# Fitting an antibody to a Bacteroidota thioesterase

The surface this antibody Fv covers is a patch of loops, strands and helix on a thioesterase family protein from Bacteroidota. It mixes hydrophobic side chains with charged ones and exposed backbone.

Target sequence: MQRNRIQFTKPFQFEMQIPVRISDINYGGHVGNDSILSILHECRLNWLKQWNYTEMNAAGVGLIMADSAIQYRAEAFHGDILRAQLYVDEIGPMMFNIFYKLSAMRDAQPIDIVYARTCMVCFDYQQRTKTEIPVQLLEKLTK

Starting antibody: VH: QVQLVQSGAEVKKPGESVKVSCKASGYRFRKRDLHWVRQAPGQGLEWMGWIFALVDNTQYNEKFKGRVTITADKSTSTAYMELSSLRSEDTAVYYCARLKGVFKYWGQGTTVTVSS VL: DIQMTQSPSSLSASVGDRVTITCKASQNDDSHFAWYQQKPGKAPKLLISSADNLQSGVPSRFSGSGSGTDFTLTISSLQPEDFATYFCQQRDLDSYTFGQGTKVEIK

Backbone model:
Amino acid sequence: MQRNRIQFTKPFQFEMQIPVRISDINYGGHVGNDSILSILHECRLNWLKQWNYTEMNAAGVGLIMADSAIQYRAEAFHGDILRAQLYVDEIGPMMFNIFYKLSAMRDAQPIDIVYARTCMVCFDYQQRTKTEIPVQLLEKLTK
Amino acid sequence: QVQLVQSGAEVKKPGESVKVSCKASGYRFRKRDLHWVRQAPGQGLEWMGWIFALVDNTQYNEKFKGRVTITADKSTSTAYMELSSLRSEDTAVYYCARLKGVFKYWGQGTTVTVSS
Amino acid sequence: DIQMTQSPSSLSASVGDRVTITCKASQNDDSHFAWYQQKPGKAPKLLISSADNLQSGVPSRFSGSGSGTDFTLTISSLQPEDFATYFCQQRDLDSYTFGQGTKVEIK
Repeated sequence: MQRNRIQFTKPFQFEMQIPVRISDINYGGHVGNDSILSILHECRLNWLKQWNYTEMNAAGVGLIMADSAIQYRAEAFHGDILRAQLYVDEIGPMMFNIFYKLSAMRDAQPIDIVYARTCMVCFDYQQRTKTEIPVQLLEKLTK
Repeated sequence: QVQLVQSGAEVKKPGESVKVSCKASGYRFRKRDLHWVRQAPGQGLEWMGWIFALVDNTQYNEKFKGRVTITADKSTSTAYMELSSLRSEDTAVYYCARLKGVFKYWGQGTTVTVSS
Repeated sequence: DIQMTQSPSSLSASVGDRVTITCKASQNDDSHFAWYQQKPGKAPKLLISSADNLQSGVPSRFSGSGSGTDFTLTISSLQPEDFATYFCQQRDLDSYTFGQGTKVEIK
């Protein structure tokens, strides 16, 4: 069975820093799985904001997440400042994948925390159906 | 207006390859996906794959993966479908089609006959 | 794999008859659903998109209905030019499945 590993094949197009909050911490004392999705979401929203896009309106369409894959490389703890990086690849007619890396600095050493991919689908909220990527959005995705 | 004009009919022997062209006009060919669909005599429609030329991406129906190659020439707004290792059951009419929500625009079809 | 089950596979009808063709999809929701007409030697022609959206230039005797997994094409009063094969199709992210077709023949 072929293992679907996340590999980064392109330069990251966007990055930001996201401090780990106490509300991100699970009972085991590290960042929980649902908090990882929220952190990725924050990164994606700020990436869209650079073009005044939202997930409700990116060049006239919505963006919904159809699936995600997350590989945990190391634990993150309260007090960490995560470097969140993303790029877009694997663009289809109605969807594209976003690839993410979350990393932290500990003792002046970079530590990879998470590798992730989310599948984003263009959605027409008026017709309530999946729709093709608008040309204006496509131009932003392909730089 | 959108037009998709395909190359002419082809007769092939088993084991050969066929390459069908589809010249597009009336829309931004590079910025949209183009699909290939085939129909064997007396049979239904069978999706083969798409190409999205701007991003150099393709998707193939698993049935044809390994035998089908879909390419595009952006300078001539022309897509190509090549099917290798032909068999008699590959005898069909091959269509290119443009997706706009659904398959609204179709080429005229290219008959490919595979006979010994 | 997404499956499309079209019924009946063929039917015989007279001019003026009401004809109903059904299509059942193996999966639900958020998909584009379409009906096509195909005459011998011609490419398919789109009749209905989004289950019930009649395309420009298609006669009003054609109508579509349904949601979820069950869809219907109706021809309210069959005309001579309507003798053809009809296909349903569901389109999702990576699925472009057609029904096997319904041949409508003159009785």

Binder residues are marked HC (heavy chain) or LC (light chain), unmarked residues belong to the target, and numbering is sequential along each chain. All structures and outcomes here come from computational prediction, and none is measured. Each candidate is built on and compared with the current lead, initially the starting antibody.

## 1. What does HC N57D do?

Result: It is predicted to bind far worse and is dropped. HC N57, in CDR-H2, hydrogen-bonds to the backbone of I91, whereas the mutant cannot be placed reliably. Aspartate lacks the amide's hydrogen-bond donor and brings negative charge near E90, either of which may matter.

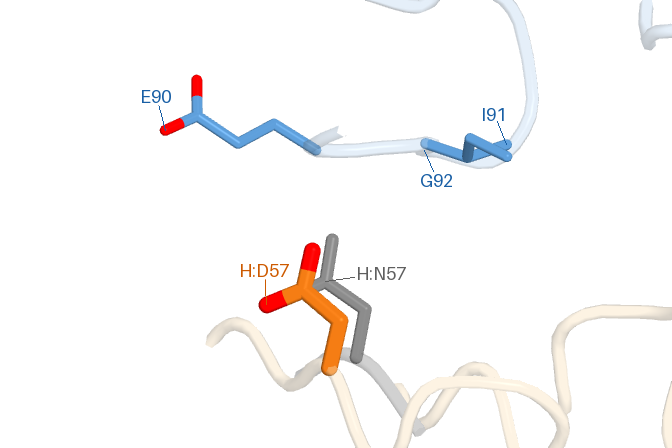
HC N57D is shown with the old side chain gray, the new one orange, and target E90, I91 and G92 blue. Only one of the repeated predictions is pictured each time, with dashes for its possible hydrogen bonds; a bond that most other predictions lack is treated as absent in the text.

## 2. How does HC K31Y/F52L fare?

Result: The pair is predicted to be advantageous and becomes the current lead. In CDR-H1, HC Y31 replaces a salt bridge to E139 with a hydrogen bond and lies against helix residues V135, L138 and E139. Tyrosine's ring and hydroxyl seem suited to this partly hydrophobic surface. HC F52 meets G92, P93 and L138, while HC L52 meets I91. HC R98 also gains a salt bridge to E132. Neither mutation can be credited alone.

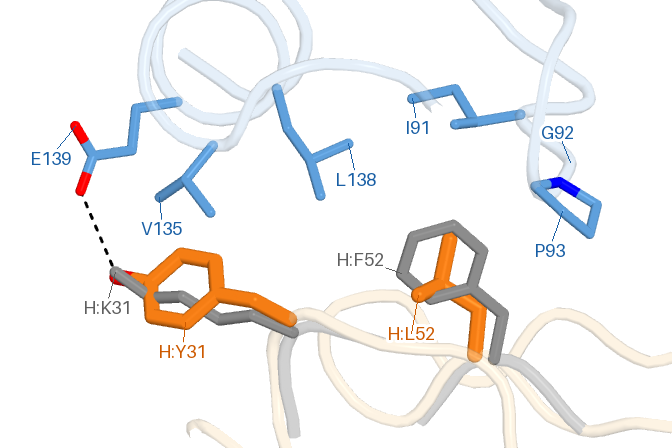
HC K31Y/F52L is shown with target I91, G92, P93, V135, L138 and E139.

## 3. What follows from HC V55T with LC D29T?

Result: This candidate is predicted to bind worse, so the current lead stays. HC T55, like the valine, only grazes the target. LC D29, in CDR-L1, gives up a salt bridge to K130, a plausible cost even though HC L54 gains contact with T142.

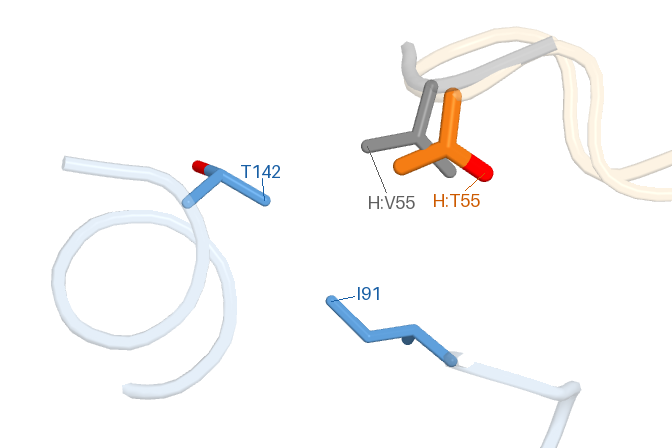
HC V55T appears beside target I91 and T142.

## 4. What is the effect of HC L54K?

Result: The mutant is predicted to bind better and is carried forward. This CDR-H2 position keeps its contact with L138 and adds T142. Lysine's long hydrocarbon stem may preserve leucine's packing while reaching farther along the helix.

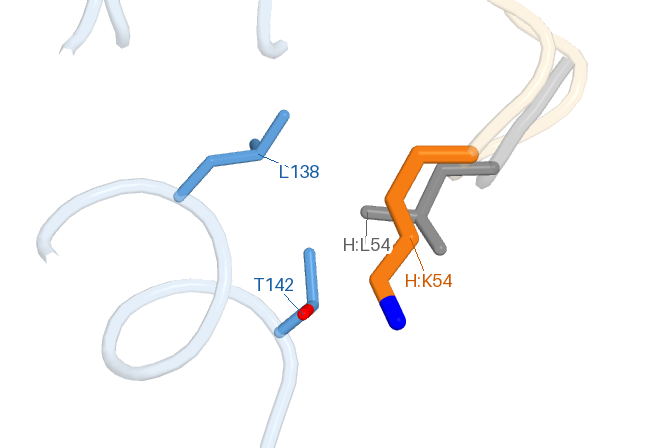
HC L54K is drawn with target L138 and T142.

## 5. How does HC N57R/K100E compare?

Result: It is predicted to be very damaging and is discarded. HC R57 retains the hydrogen bond to the I91 backbone and adds packing against E90 and I91. In CDR-H3, HC K100E removes a faint contact with E132. These contacts do not explain so large a drop.

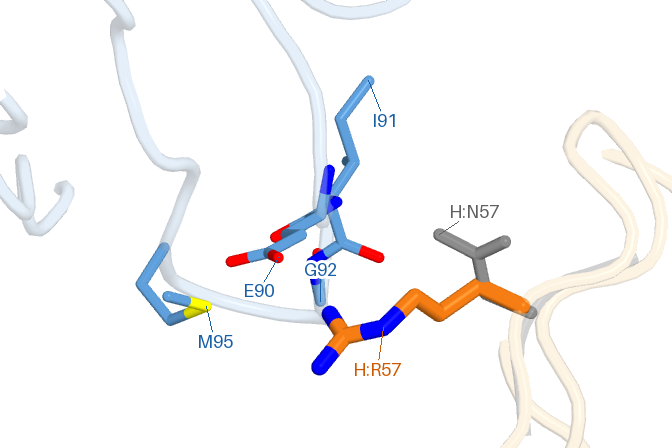
HC N57R is shown among target E90, I91, G92 and M95.

## 6. What happens with HC Y31T/R98K and LC S31E?

Result: The candidate is predicted to bind much worse and is set aside. HC T31 reaches only L138 of the tyrosine's helix partners, and HC K98 loses the salt bridge to E132 despite keeping its charge. Shorter reach may underlie both losses. New contacts, including LC E31 against T129 and a salt bridge from HC K54 to E139, do not appear to compensate.

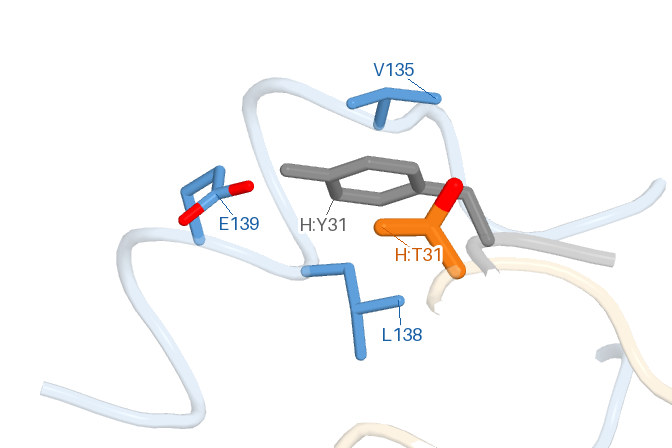
HC Y31T appears with target V135, L138 and E139.

## 7. What does HC Y31W/W50S/N57Y change?

Result: Together these are predicted to be severely damaging, and none is kept. The replaced residues cover the helix, rest on G92 and P93, and bond to the I91 backbone, respectively. No dependable binding arrangement emerges for the mutant, so the blame cannot be divided.

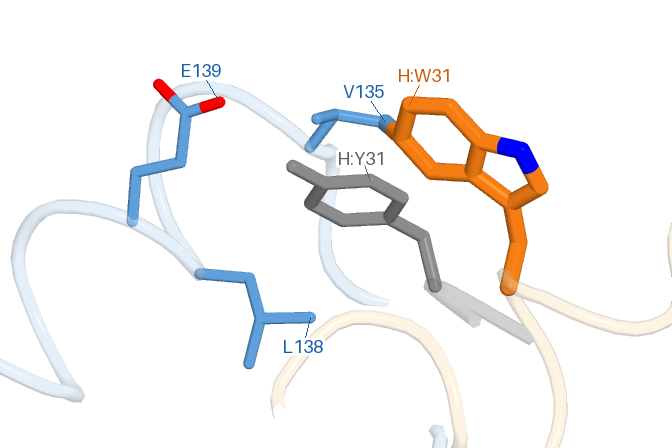
HC Y31W is drawn beside target V135, L138 and E139.

## 8. How does HC R32L with LC L93V perform?

Result: It is predicted to bind far worse, leaving the current lead in place. HC R32 pairs with E132 and hydrogen-bonds to the I133 backbone, neither of which a leucine side chain can do. LC L93, in CDR-L3, nestles against M94, M95, V121 and K130. The mutant's placement is too uncertain to show what survives.

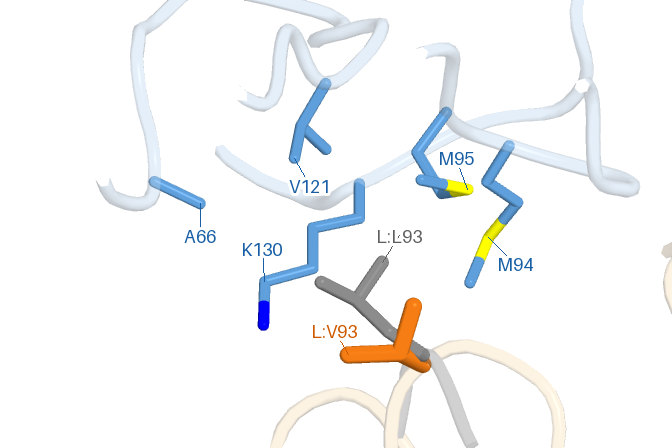
LC L93V, overlaid on the earlier design's pose, is shown with target M94, M95, V121 and K130.

## 9. What comes of HC W50F/K54Y with LC D92W?

Result: This set is predicted to be highly damaging and is not retained. HC F50 keeps P93 but loses G92, while HC Y54 adds E139 to its helix contacts. LC W92 forfeits the aspartate's salt bridge to K130. Nearby, LC H32 loses its bond to the K130 backbone and LC L93 leaves M94 and V121, suggesting a wider loosening of the light chain.

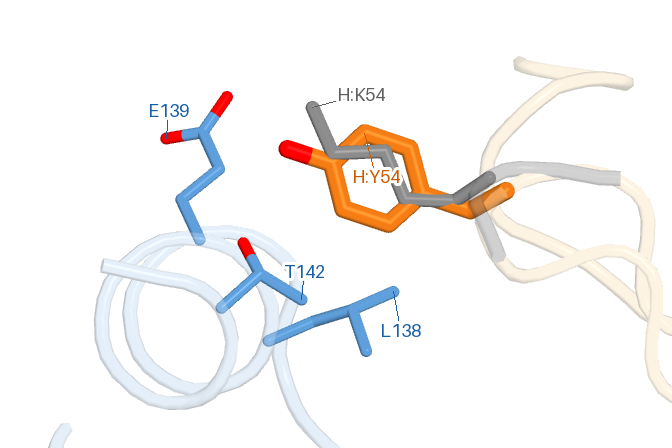
HC K54Y appears with target L138, E139 and T142.

## 10. What about HC Y31I with LC L93Y?

Result: The pair is predicted to bind worse and is dropped. HC I31 holds only V135, losing L138 and E139. LC Y93 keeps the leucine's partners and adds A66. Reduced helix coverage may outweigh that addition, though the mutations are not separated.

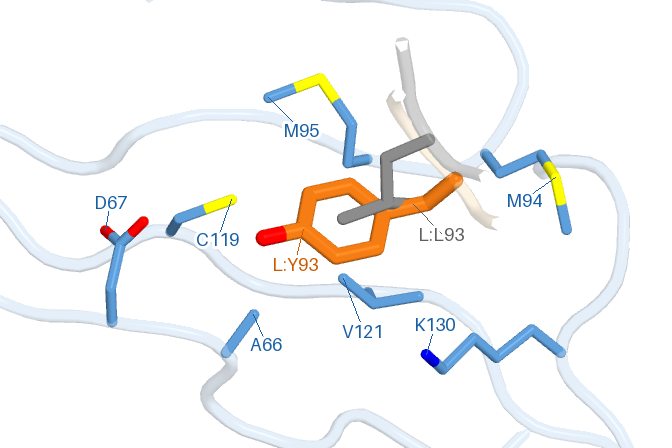
LC L93Y is shown among target A66, M94, M95, V121 and K130.

## 11. What does LC H32S do?

Result: It is predicted to be tolerated, with essentially no change, and the current lead stays. The CDR-L1 histidine hydrogen-bonds to the K130 backbone, whereas serine merely brushes T129. That bond therefore seems dispensable here.

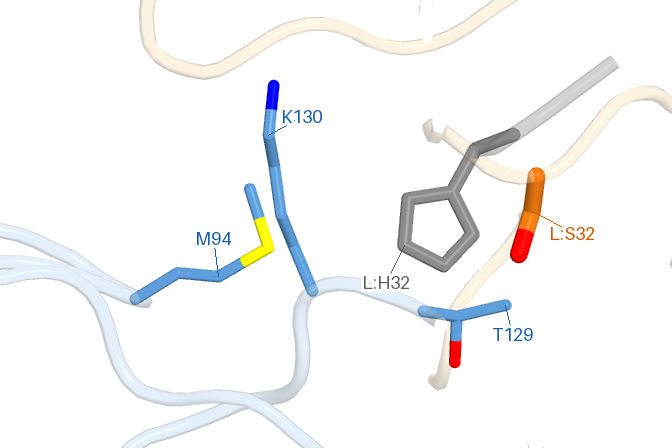
LC H32S is drawn with target M94, T129 and K130.

## 12. How does HC Y31L with LC H32T fare?

Result: This candidate is predicted to bind much worse and is discarded. HC L31 still covers V135 and L138 but has no hydroxyl for E139. LC T32 makes no lasting contact, and other interactions go too: HC K54 with L138, LC L93 with M94, and the salt bridge from LC D92 to K130. Since serine is tolerated at LC 32, losing the histidine alone is an unlikely explanation.

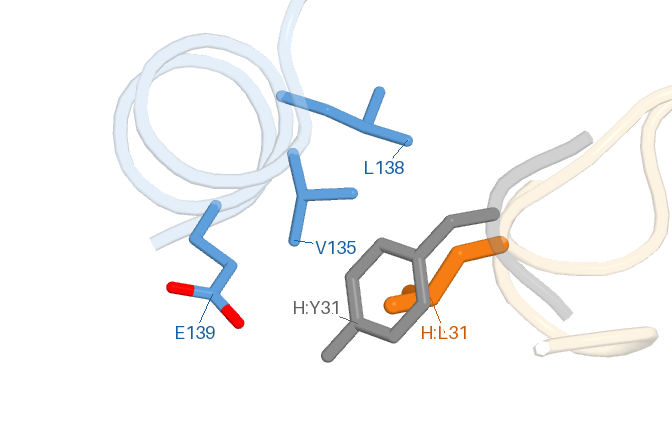
HC Y31L appears beside target V135, L138 and E139.

## 13. What happens with HC D33A and LC H32S/L93I?

Result: The combination is predicted to bind better and becomes the current lead. In CDR-H1, HC A33 keeps the contact with P93 while removing a negative charge near E132, plausibly easing repulsion. LC I93 retains M95 and V121 but releases M94 and K130. LC S32 gives up the bond to the K130 backbone, LC R91 gains one, and LC S31 bonds to the R128 backbone. Because LC H32S alone is neutral, the gain probably involves one or both other mutations.

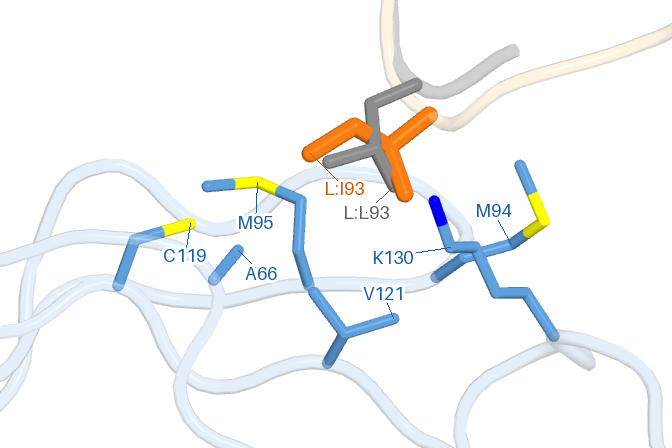
LC L93I is shown with target M94, M95, V121 and K130.

## 14. What is the effect of HC K100E alone?

Result: It is predicted to bind about as well as the current lead and is not adopted. Where lysine skims E132, glutamate rests against P93, M94 and E132. Repulsion from E132 and loss of the bond from LC S31 to R128 may offset that packing. This points toward HC N57R as the problem in candidate 5, although the background differs.

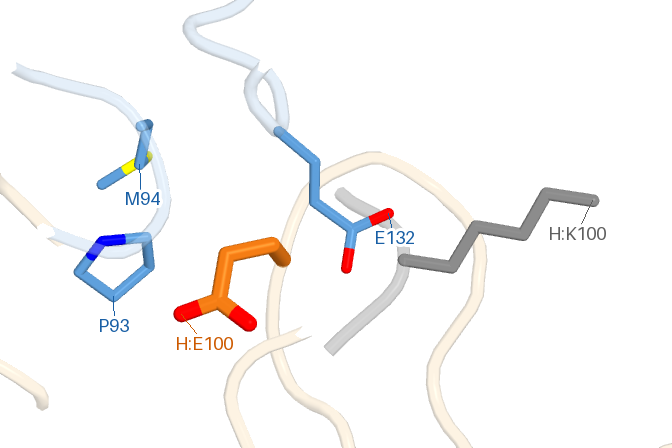
HC K100E is shown with target P93, M94 and E132, with the old binder overlaid on the new pose.

## 15. How does HC G101T/V102F compare?

Result: The pair is predicted to be advantageous and is kept. Neither original CDR-H3 residue touches the target consistently. HC T101 now sits against T129 and T131, while HC F102 only grazes T129. Hydrogen bonds form between the HC K100 and E132 backbones, from LC S50 to the Q127 backbone, and from LC R91 to T129. Those from HC Y31 to E139 and LC S31 to R128 disappear, as does a contact between HC L52 and G92. The gain may reflect a resettling of both chains.

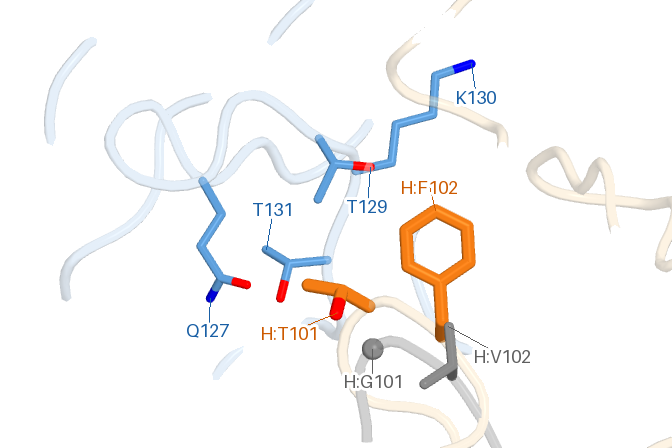
HC G101T/V102F is drawn with target Q127, T129, K130 and T131.

## Which design comes out best?

Candidate 15 is predicted to bind far better than the starting antibody. It carries HC K31Y/D33A/F52L/L54K/G101T/V102F and LC H32S/L93I.

Final sequence: VH: QVQLVQSGAEVKKPGESVKVSCKASGYRFRYRALHWVRQAPGQGLEWMGWILAKVDNTQYNEKFKGRVTITADKSTSTAYMELSSLRSEDTAVYYCARLKTFFKYWGQGTTVTVSS VL: DIQMTQSPSSLSASVGDRVTITCKASQNDDSSFAWYQQKPGKAPKLLISSADNLQSGVPSRFSGSGSGTDFTLTISSLQPEDFATYFCQQRDIDSYTFGQGTKVEIK

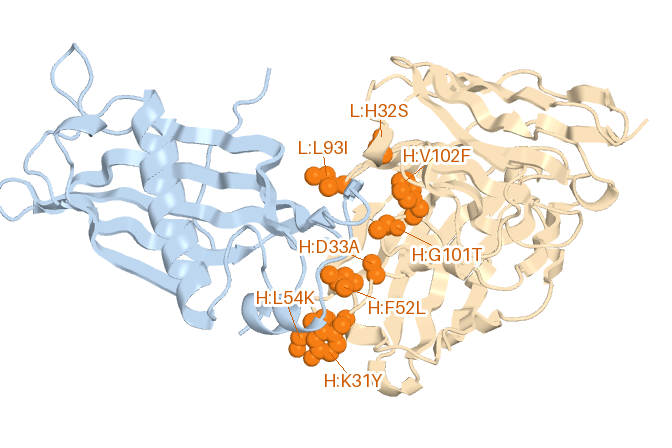
The whole complex shows the target in pale blue, the binder in pale orange, and side chains that differ from the start as orange spheres.

## What does this target want from a binder?

Along the helix from V135 to T142, the predictions favor long side chains with polar tips: HC Y31 and HC K54. The loop from I91 to P93 takes hydrophobic packing from HC A33, HC W50 and HC L52, plus a small neutral amide, HC N57, at its backbone. LC I93 provides aliphatic cover for M95 and V121.

The favored design also matches charges, with HC R32 and HC R98 at E132, LC D92 at K130 and LC D52 at R128. The stretch from Q127 to I133 offers backbone hydrogen bonds and room for compact HC T101.

The predictions argue most directly against aspartate at HC 57. They also discourage bulky residues there, replacing HC Y31, breaking the salt bridges to E132 and K130, and leaving an acid at HC 33, though that evidence comes from combined mutations.